Designing a nanobody against a Lactobacillus DUF806 protein

The target is a DUF806 family protein from Lactobacillus, possibly a single domain of it, and the binder is a 125-residue nanobody. All structures and binding effects described here are inferred by computation, and none has been measured.

Target sequence: MISPPITEVYKLIAKQDYDWLDLLASGNKAPDATGKYTSILIQNADETPDGIRNNRSTLIRFRIEIQIFFKKGFSQNIYEKRQVIEDLLQDDGWILSDERPPVPDPKTQQTFMTIYFIKNYRRK

Starting nanobody: DVQLVESGGGLVNPGGSLRLSCAASGRSFSPYSMGWFRQAPGKEREFVVAILKTGYTDDAVSLEGRFTISRDNAKNTVYLQINSLRPEDTAVYYCASTNRRVLPVDELEAYFDYWGQGTLVTVSS

Here is the predicted structure of the unmutated complex.
């Protein structure tokens, strides 16, 4: 059985216990509606069959989306925190596939950054 | 040694209020997250509410606004104010804590490392 490795990534980030990160969630929505807390949201963004052999797929490529929502008044360098997350996932075999500039969240007015990663998994 | 001691449980009438306390003690122990769970007779233990040193709170979906948590960081103590008590609130209430900084929104029970022995709240019918 192959499913998106969202729980794997969640555990990888949670294990670091970063002092600048307050909340970590996987799923459809950010865990904080107030903008008072720094949070990361992990979502499955895409799944693509790959590794075609004898007209059958042998691999599945997962694309995950990681959004970092910085609390209002965040005083540290947000690009350094993005780099920390990028380094962590790349060290675990994820390939950085896209990164978006910081933008305000229309609900909370928090600055957030979005990054995308891909990784291939074997079908069996 | 880390110890969590709950107090304030007892028998109350429906519609009443209780304030539970949980004091954490131990050599240089200053927990980052503290919270409350409860276990009604014949049911699995369920999350009630947690609070971080920063003041962030995470409430169970079933609180209905009747539970208020607060924290005294100098005393490493949390308080749970329970208002408008109902017979279904009858349970053993457990205090829990952890030094982990990140509060997951999933799998909350496994996140907490230290647990009290519990205090019984009985709401008469």
């Amino acid at each position: 059985m192959i499913s998106p490795p969202i729980t794997e990534v969640y555990k990888l980030i949670a294990k670091q216990d970063y002092d600048w990160l307050d909340l970590l969630a996987s799923g459809n929505k950010a865990p904080d509606a107030t903008g008072k807390y720094t949070s990361i949201l992990i979502q499955n963004a895409d799944e693509t069959p790959d590794g075609i052999r004898n007209n059958r797929s042998t691999l599945i490529r997962f694309r995950i989306e990681i959004q970092i929502f910085f609390k209002k008044g965040f005083s540290q360098n947000i690009y350094e925190k993005r780099q920390v997350i990028e380094d962590l996932l790349q060290d675990d075999g994820w390939i950085l596939s896209d990164e978006r500039p910081p933008v305000p969240d229309p609900k909370t007015q928090q600055t957030f950054m979005t990054i995308y990663f891909i990784k291939n998994y074997r079908r069996k | 040694d880390v110890q969590l001691v709950e107090s304030g449980g007892g028998l109350v009438n429906p519609g009443g209020s209780l304030r539970l306390s949980c004091a954490a003690s131990g050599r240089s122990f200053s927990p980052y997250s503290m919270g409350w769970f409860r276990q009604a007779p014949g049911k699995e233990r369920e999350f009630v509410v947690a609070i971080l040193k920063t003041g962030y709170t995470d409430d169970a979906v079933s609180l209905e606004g009747r539970f208020t948590i607060s924290r005294d960081n100098a005393k490493n103590t949390v308080y749970l104010q329970i208002n408008s008590l109902r017979p279904e609130d009858t349970a053993v209430y457990y205090c829990a804590s952890t030094n982990r900084r990140v509060l997951p929104v999933d799998e909350l029970e496994a996140y907490f490392d230290y647990w009290g022995q519990g205090t019984l709240v009985t709401v008469s019918s």

Numbering runs sequentially along each chain, without an antibody scheme. The target's site comprises helical Tyr10 and Ala14, a loop spanning Asp17 to Asp22, a strand from Leu23 to Ser26, and loop residues Pro31 and Tyr37. The nanobody meets it with CDR2 and CDR3. Every change is in the nanobody, and each variant is built from and compared with the incumbent, the best design so far.

1. Binder Leu103, in CDR3, shares a backbone hydrogen bond with target Asp22. So if I introduce L103F, does binding go down? Prediction: no, it goes up, and the change is kept. Phe103 adds a backbone bond to target Leu24 and rests against Leu23, while binder Arg101 gains a bond to the target's Asp19 backbone. The ring probably covers the greasy leucine and steadies the backbone pairing.

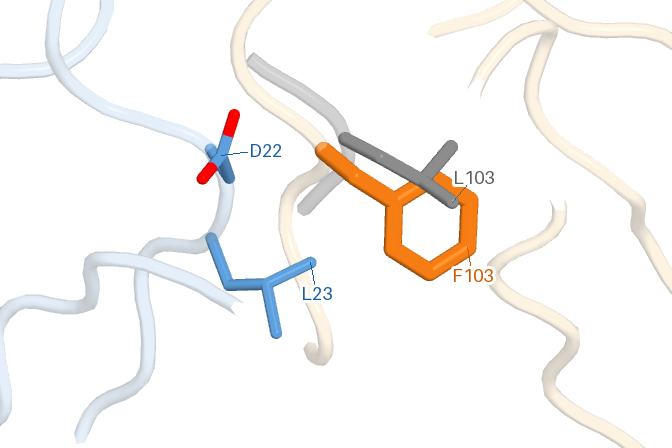
L103F beside target Asp22 and Leu23, with the old side chain gray, the new one orange and target residues blue. Only one of the repeated predictions is pictured each time, with dashes for its possible hydrogen bonds; the text goes by what most predictions agree on, which may be fewer bonds.

2. In CDR3, Arg101 bonds through its backbone to target Asp17, and also touches Asp19 and bonds to that residue's backbone. Suppose R101K were present. Would the nanobody become a poorer binder? Prediction: no, a better one, so Lys101 is carried forward. It preserves the positive charge near this acidic loop but retains only the Asp17 bond. The contacts do not explain the gain.

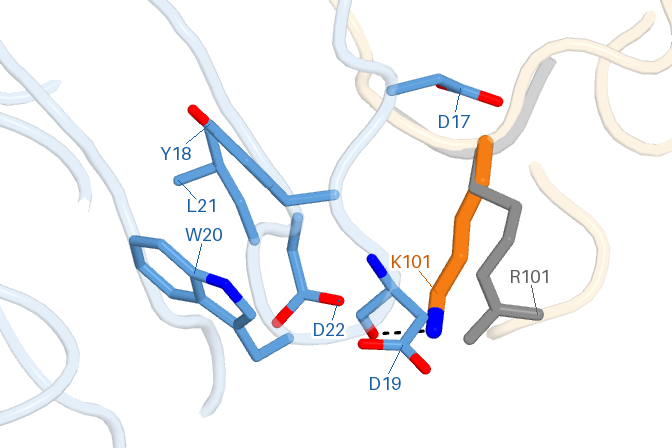
R101K with the target loop from Asp17 to Asp22.

3. CDR3's Val102 lies against target Asp17 and Leu21, with a bond from its backbone to Asp17. Does V102T weaken the interaction? Prediction: no, the interaction tightens, and this variant becomes the incumbent. Threonine keeps the Asp17 bond and Leu21 contact while adding hydrogen bonds to the target backbone at Tyr18 and Leu21. It is shaped much like valine, so its hydroxyl probably satisfies these polar groups without crowding them.

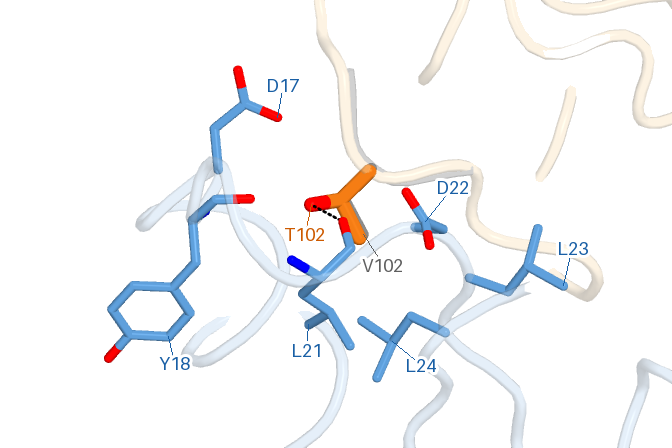
V102T among target Asp17, Tyr18 and Leu21.

4. Tyr56, in CDR2, leans on target Leu23 and Tyr37, and its backbone bonds to Tyr37. If I introduce Y56S, does binding go down? Prediction: yes, it drops. Serine still touches and bonds to Tyr37 but loses Leu23, and binder Val105 leaves target Pro31. The lost hydrophobic cover seems to outweigh gains elsewhere, including a salt bridge from binder Arg100 to target Asp17.

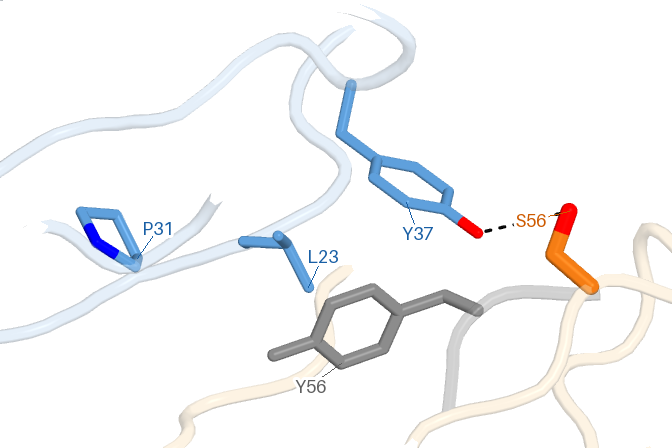
Y56S near target Leu23, Pro31 and Tyr37.

5. Binder Thr102 bonds to the target's Asp17, Tyr18 and Leu21, while Asp106, also in CDR3, touches and bonds to target Tyr10 and Ser26. Suppose T102Y+D106M were present. Would this be a poorer binder? Prediction: yes, a far poorer one, with no reliable binding pose. Two polar anchors are replaced by larger, greasier side chains, and either change could be responsible.

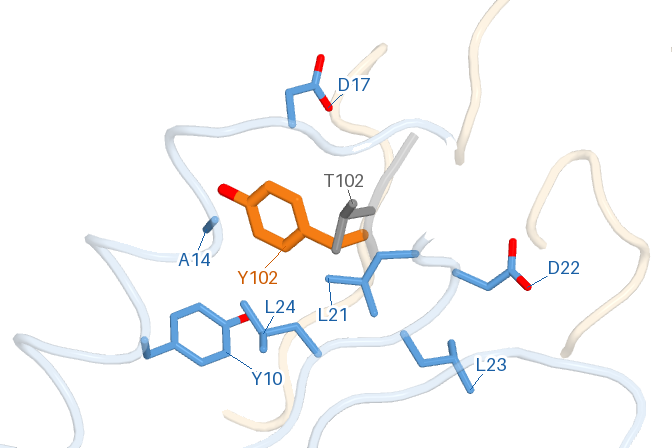
T102Y with target residues including Asp17, Leu21 and Leu23.

6. Binder Thr102 sits against target Leu21 and bonds to the surrounding loop's backbone. Does T102H alone weaken the interaction? Prediction: yes, severely, and the nanobody cannot be placed with confidence. Histidine can form hydrogen bonds, but its ring is probably too bulky to make them where threonine's hydroxyl does.

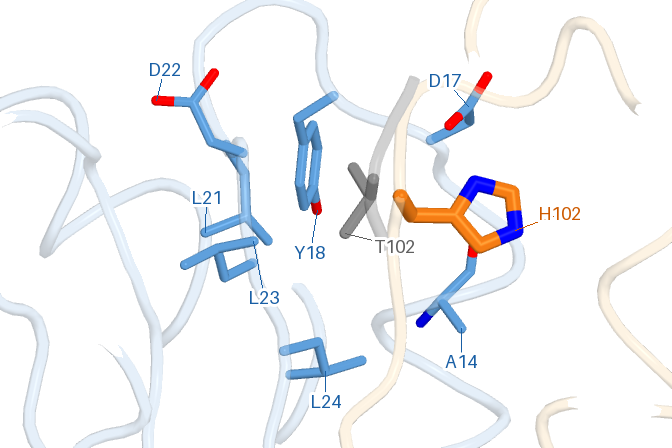
T102H overlaid on the earlier design's pose, with target Asp17, Tyr18 and Leu21.

7. Binder Phe103 covers target Leu23 and pairs its backbone with Asp22 and Leu24. So if I introduce F103W, does binding go down? Prediction: yes, it drops. Tryptophan makes the same contacts, so they leave the loss unexplained. Its larger ring may simply fit less comfortably.

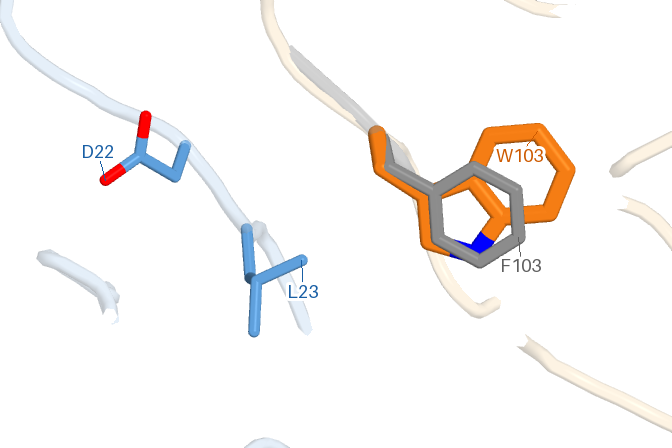
F103W beside target Asp22 and Leu23.

8. CDR2's Leu52 only grazes target Asp22. Suppose L52M were present. Would the nanobody bind more poorly? Prediction: no, about as well as before, and the incumbent stays. Methionine brushes target Asp22 and Leu23, while binder Val105 trades target Pro31 for Lys29. Such glancing contacts probably contribute little.

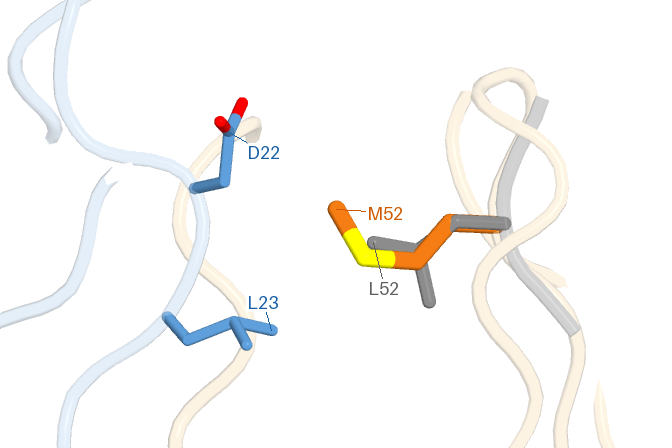
L52M near target Asp22 and Leu23.

9. Thr54, in CDR2, makes faint contact with target Tyr37. Does T54S weaken the interaction? Prediction: yes, it does. Serine touches Tyr37 just as lightly, so the contacts offer no explanation. Threonine's extra methyl group might help hold the loop's shape.

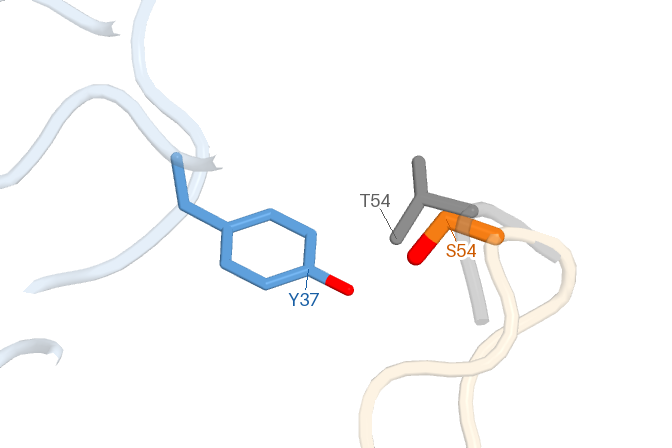
T54S next to target Tyr37.

10. In CDR3, Arg100 skims target Asp17, and Pro104 rests on target Tyr10, bonding to it through the backbone. If I introduce R100K+P104D, does binding go down? Prediction: no, it holds steady, and neither change is adopted. Lys100 remains marginal, while Asp104 touches Tyr10 and bonds to it by its side chain, perhaps compensating for the lost backbone bond. Binder Val105 shifts from target Pro31 to Leu24.

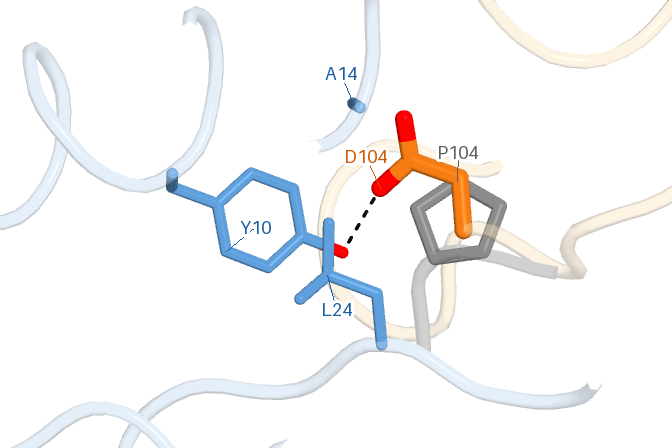
P104D with target Tyr10, Ala14 and Leu24.

11. Binder Arg100 has only that light contact with target Asp17, whereas Thr102 is bonded into the target loop. Suppose R100K+T102S were present. Would this be a poorer binder? Prediction: yes, much poorer, and no dependable pose emerges. R100K was tolerated in variant 10, so suspicion falls on serine, although it is not tested alone. It keeps the hydroxyl but lacks the branch shared by valine and threonine, which may fill the space beside target Leu21.

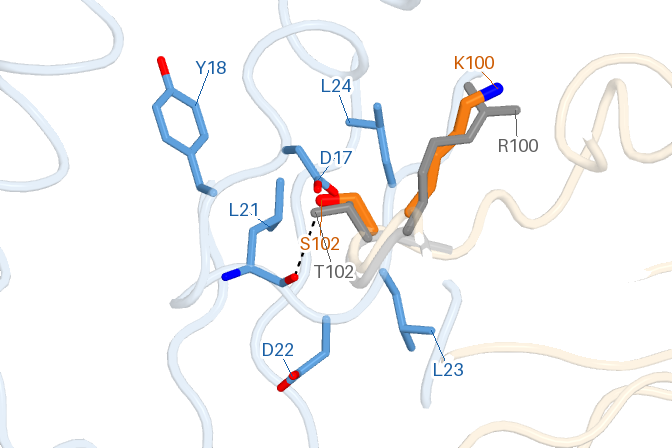
T102S+R100K with target Asp17, Tyr18 and Leu21.

12. CDR3's Glu107 lies against target Tyr10. Does E107Q weaken the interaction? Prediction: no, it is essentially unaffected, and the incumbent stands. Glutamine maintains the contact, though binder Val105 loses target Pro31. The negative charge here appears dispensable.

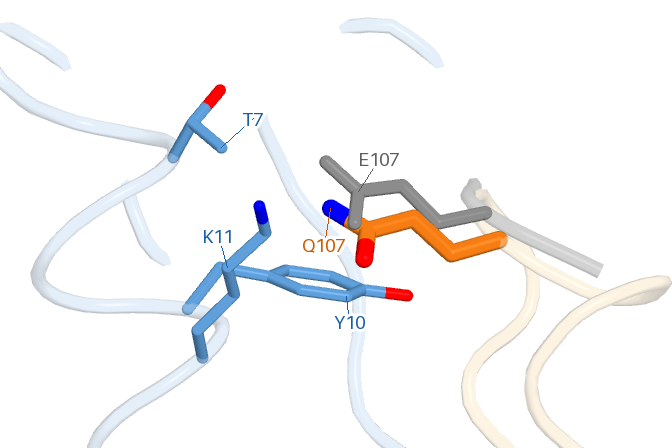
E107Q near target Thr7, Tyr10 and Lys11.

13. Binder Thr102 offers its hydroxyl to the target backbone at Tyr18 and Leu21. So if I introduce T102D, does binding go down? Prediction: yes, it drops steeply, leaving no trustworthy pose. Aspartate lacks threonine's shape, cannot ordinarily donate a side-chain hydrogen bond, and brings negative charge to an acidic loop. Any of these could contribute.

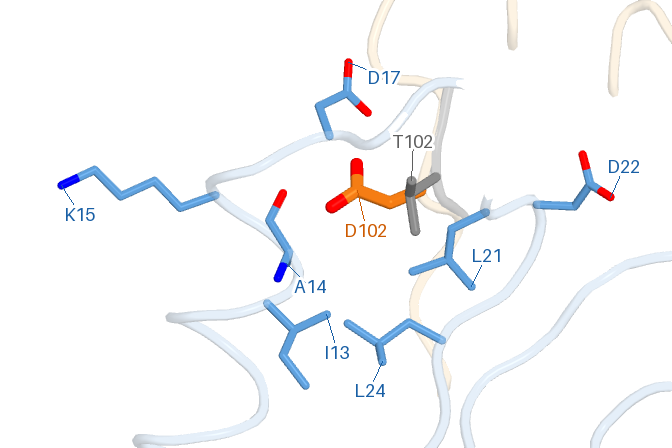
T102D overlaid on the earlier design's pose, with target Asp17, Leu21 and Asp22.

14. Binder Tyr56 spans target Leu23 and Tyr37. Suppose Y56Q were present. Would the nanobody become a poorer binder? Prediction: yes, a poorer one. Glutamine touches and bonds to Tyr37, binder Thr54 also bonds to it, and binder Tyr111 reaches target Ala14. As with serine, however, the Leu23 contact disappears, which is the likely cost.

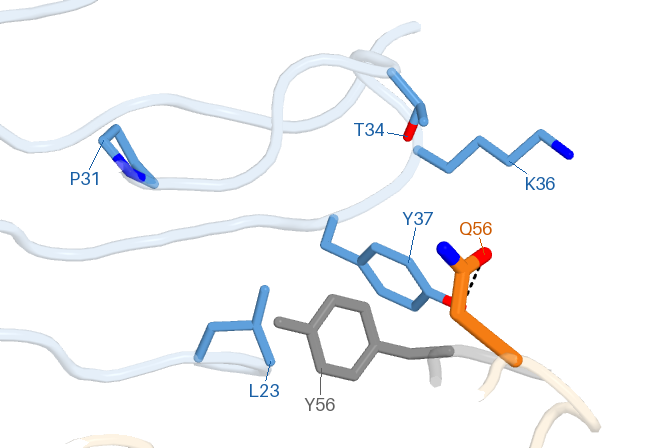
Y56Q with target Leu23, Pro31 and Tyr37.

15. Binder Pro104 sits on target Tyr10 and bonds to it through the backbone. Does P104K weaken the interaction? Prediction: yes, it weakens it. Lysine touches target Tyr10 and Ala14, and binder Val105 gains target Leu24, but the hydrogen bond is gone. Unlike aspartate in variant 10, lysine may bring a charge to this largely nonpolar patch without a bond to offset it.

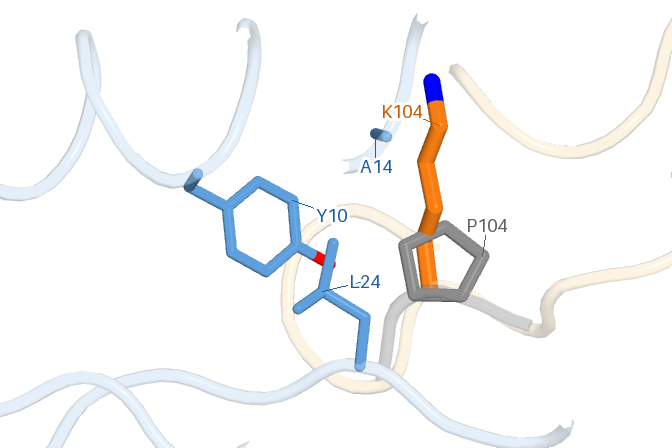
P104K with target Tyr10, Ala14 and Leu24.

16. Binder Tyr56 contacts both Leu23 and Tyr37 on the target. If I introduce Y56R, does binding go down? Prediction: no, it holds steady, so tyrosine stays. Arginine keeps both contacts and exchanges the Tyr37 bond for one to the target's Pro31 backbone and a salt bridge with Asp32. Binder Arg100 also pairs with target Asp17. Arginine's long side chain probably substitutes for the ring by still reaching Leu23.

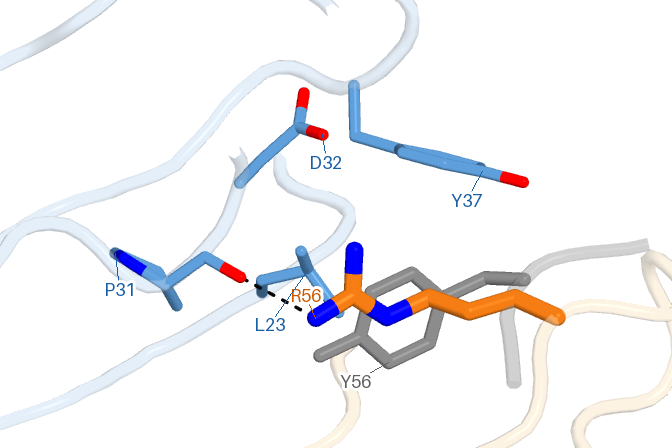
Y56R among target Leu23, Pro31, Asp32 and Tyr37.

17. In CDR2, Leu52 brushes target Asp22, and Tyr56 rests on target Leu23 and Tyr37. Suppose L52I+Y56D were present. Would this be a poorer binder? Prediction: yes, a poorer one. Neither new residue holds a stable target contact. Instead, binder Thr54 and Asp59 meet target Tyr37, and Asp59 forms a salt bridge with target Lys36. Losing Leu23 again fits the pattern at position 56, though isoleucine may share the blame.

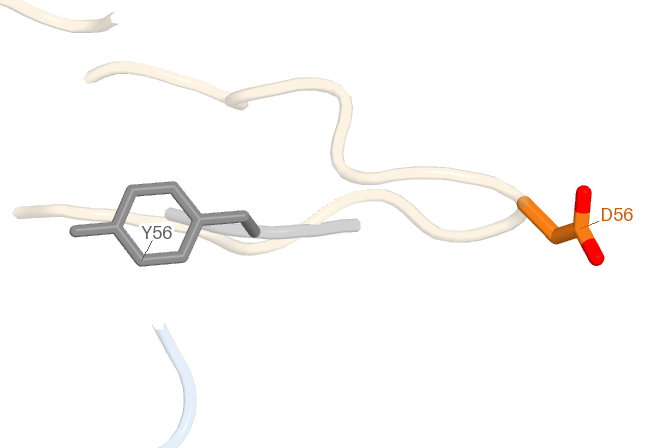
Y56D with the old binder overlaid on the new pose and no target residue close enough to draw.

18. Binder Thr54 grazes target Tyr37, and Pro104 touches and bonds to target Tyr10. Does T54N+P104L weaken the interaction? Prediction: no, it tightens greatly, and both changes are kept. Asn54 bonds to target Asp22 and settles against Tyr37. Leu104 gives up the bond but contacts target Tyr10, Ala14 and Leu24, and binder Val105 also gains Leu24. An amide plausibly suits the acidic Asp22, and leucine the hydrophobic patch, but their contributions cannot be separated.

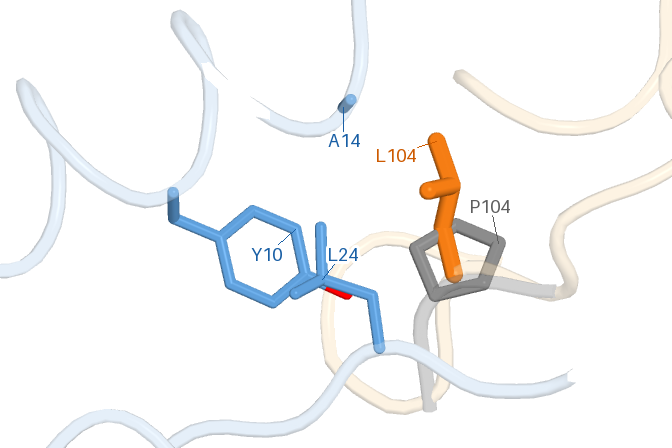
P104L with target Tyr10, Ala14 and Leu24.

The best design is variant 18, which carries T54N+R101K+V102T+L103F+P104L. It has a confidently modelled interface and is predicted to bind far better than the starting nanobody.

Final nanobody: DVQLVESGGGLVNPGGSLRLSCAASGRSFSPYSMGWFRQAPGKEREFVVAILKNGYTDDAVSLEGRFTISRDNAKNTVYLQINSLRPEDTAVYYCASTNRKTFLVDELEAYFDYWGQGTLVTVSS

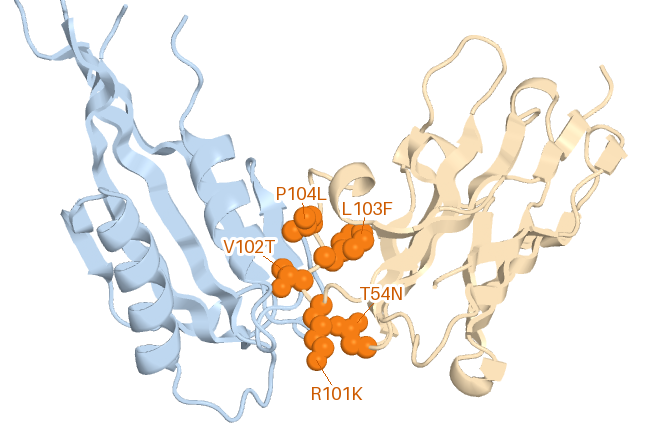
The final complex, with the target pale blue, the binder pale orange and side chains that differ from the start as orange spheres.

For this target, the predictions favor a CDR3 that follows the Asp17 loop and pairs its backbone with Asp22 and Leu24. They prefer lysine to arginine at binder position 101, small, branched threonine at 102, and phenylalanine at 103 over target Leu23. The best design fills the target's Tyr10, Ala14 and Leu24 patch with Leu104, and continues along the strand with Val105 and Asp106, the latter bonding to target Ser26. In CDR2, the predictions favor a side chain at 56 that reaches both target Leu23 and Tyr37, as tyrosine and arginine do. Asn54, tested only together with Leu104, adds a bond to target Asp22.

Binder positions 52 and 107 appear to tolerate conservative changes. The predictions argue most strongly against histidine or aspartate at 102, and probably tyrosine or serine there too. They also disfavor tryptophan at 103, lysine at 104, serine at 54, and anything at 56 that abandons target Leu23.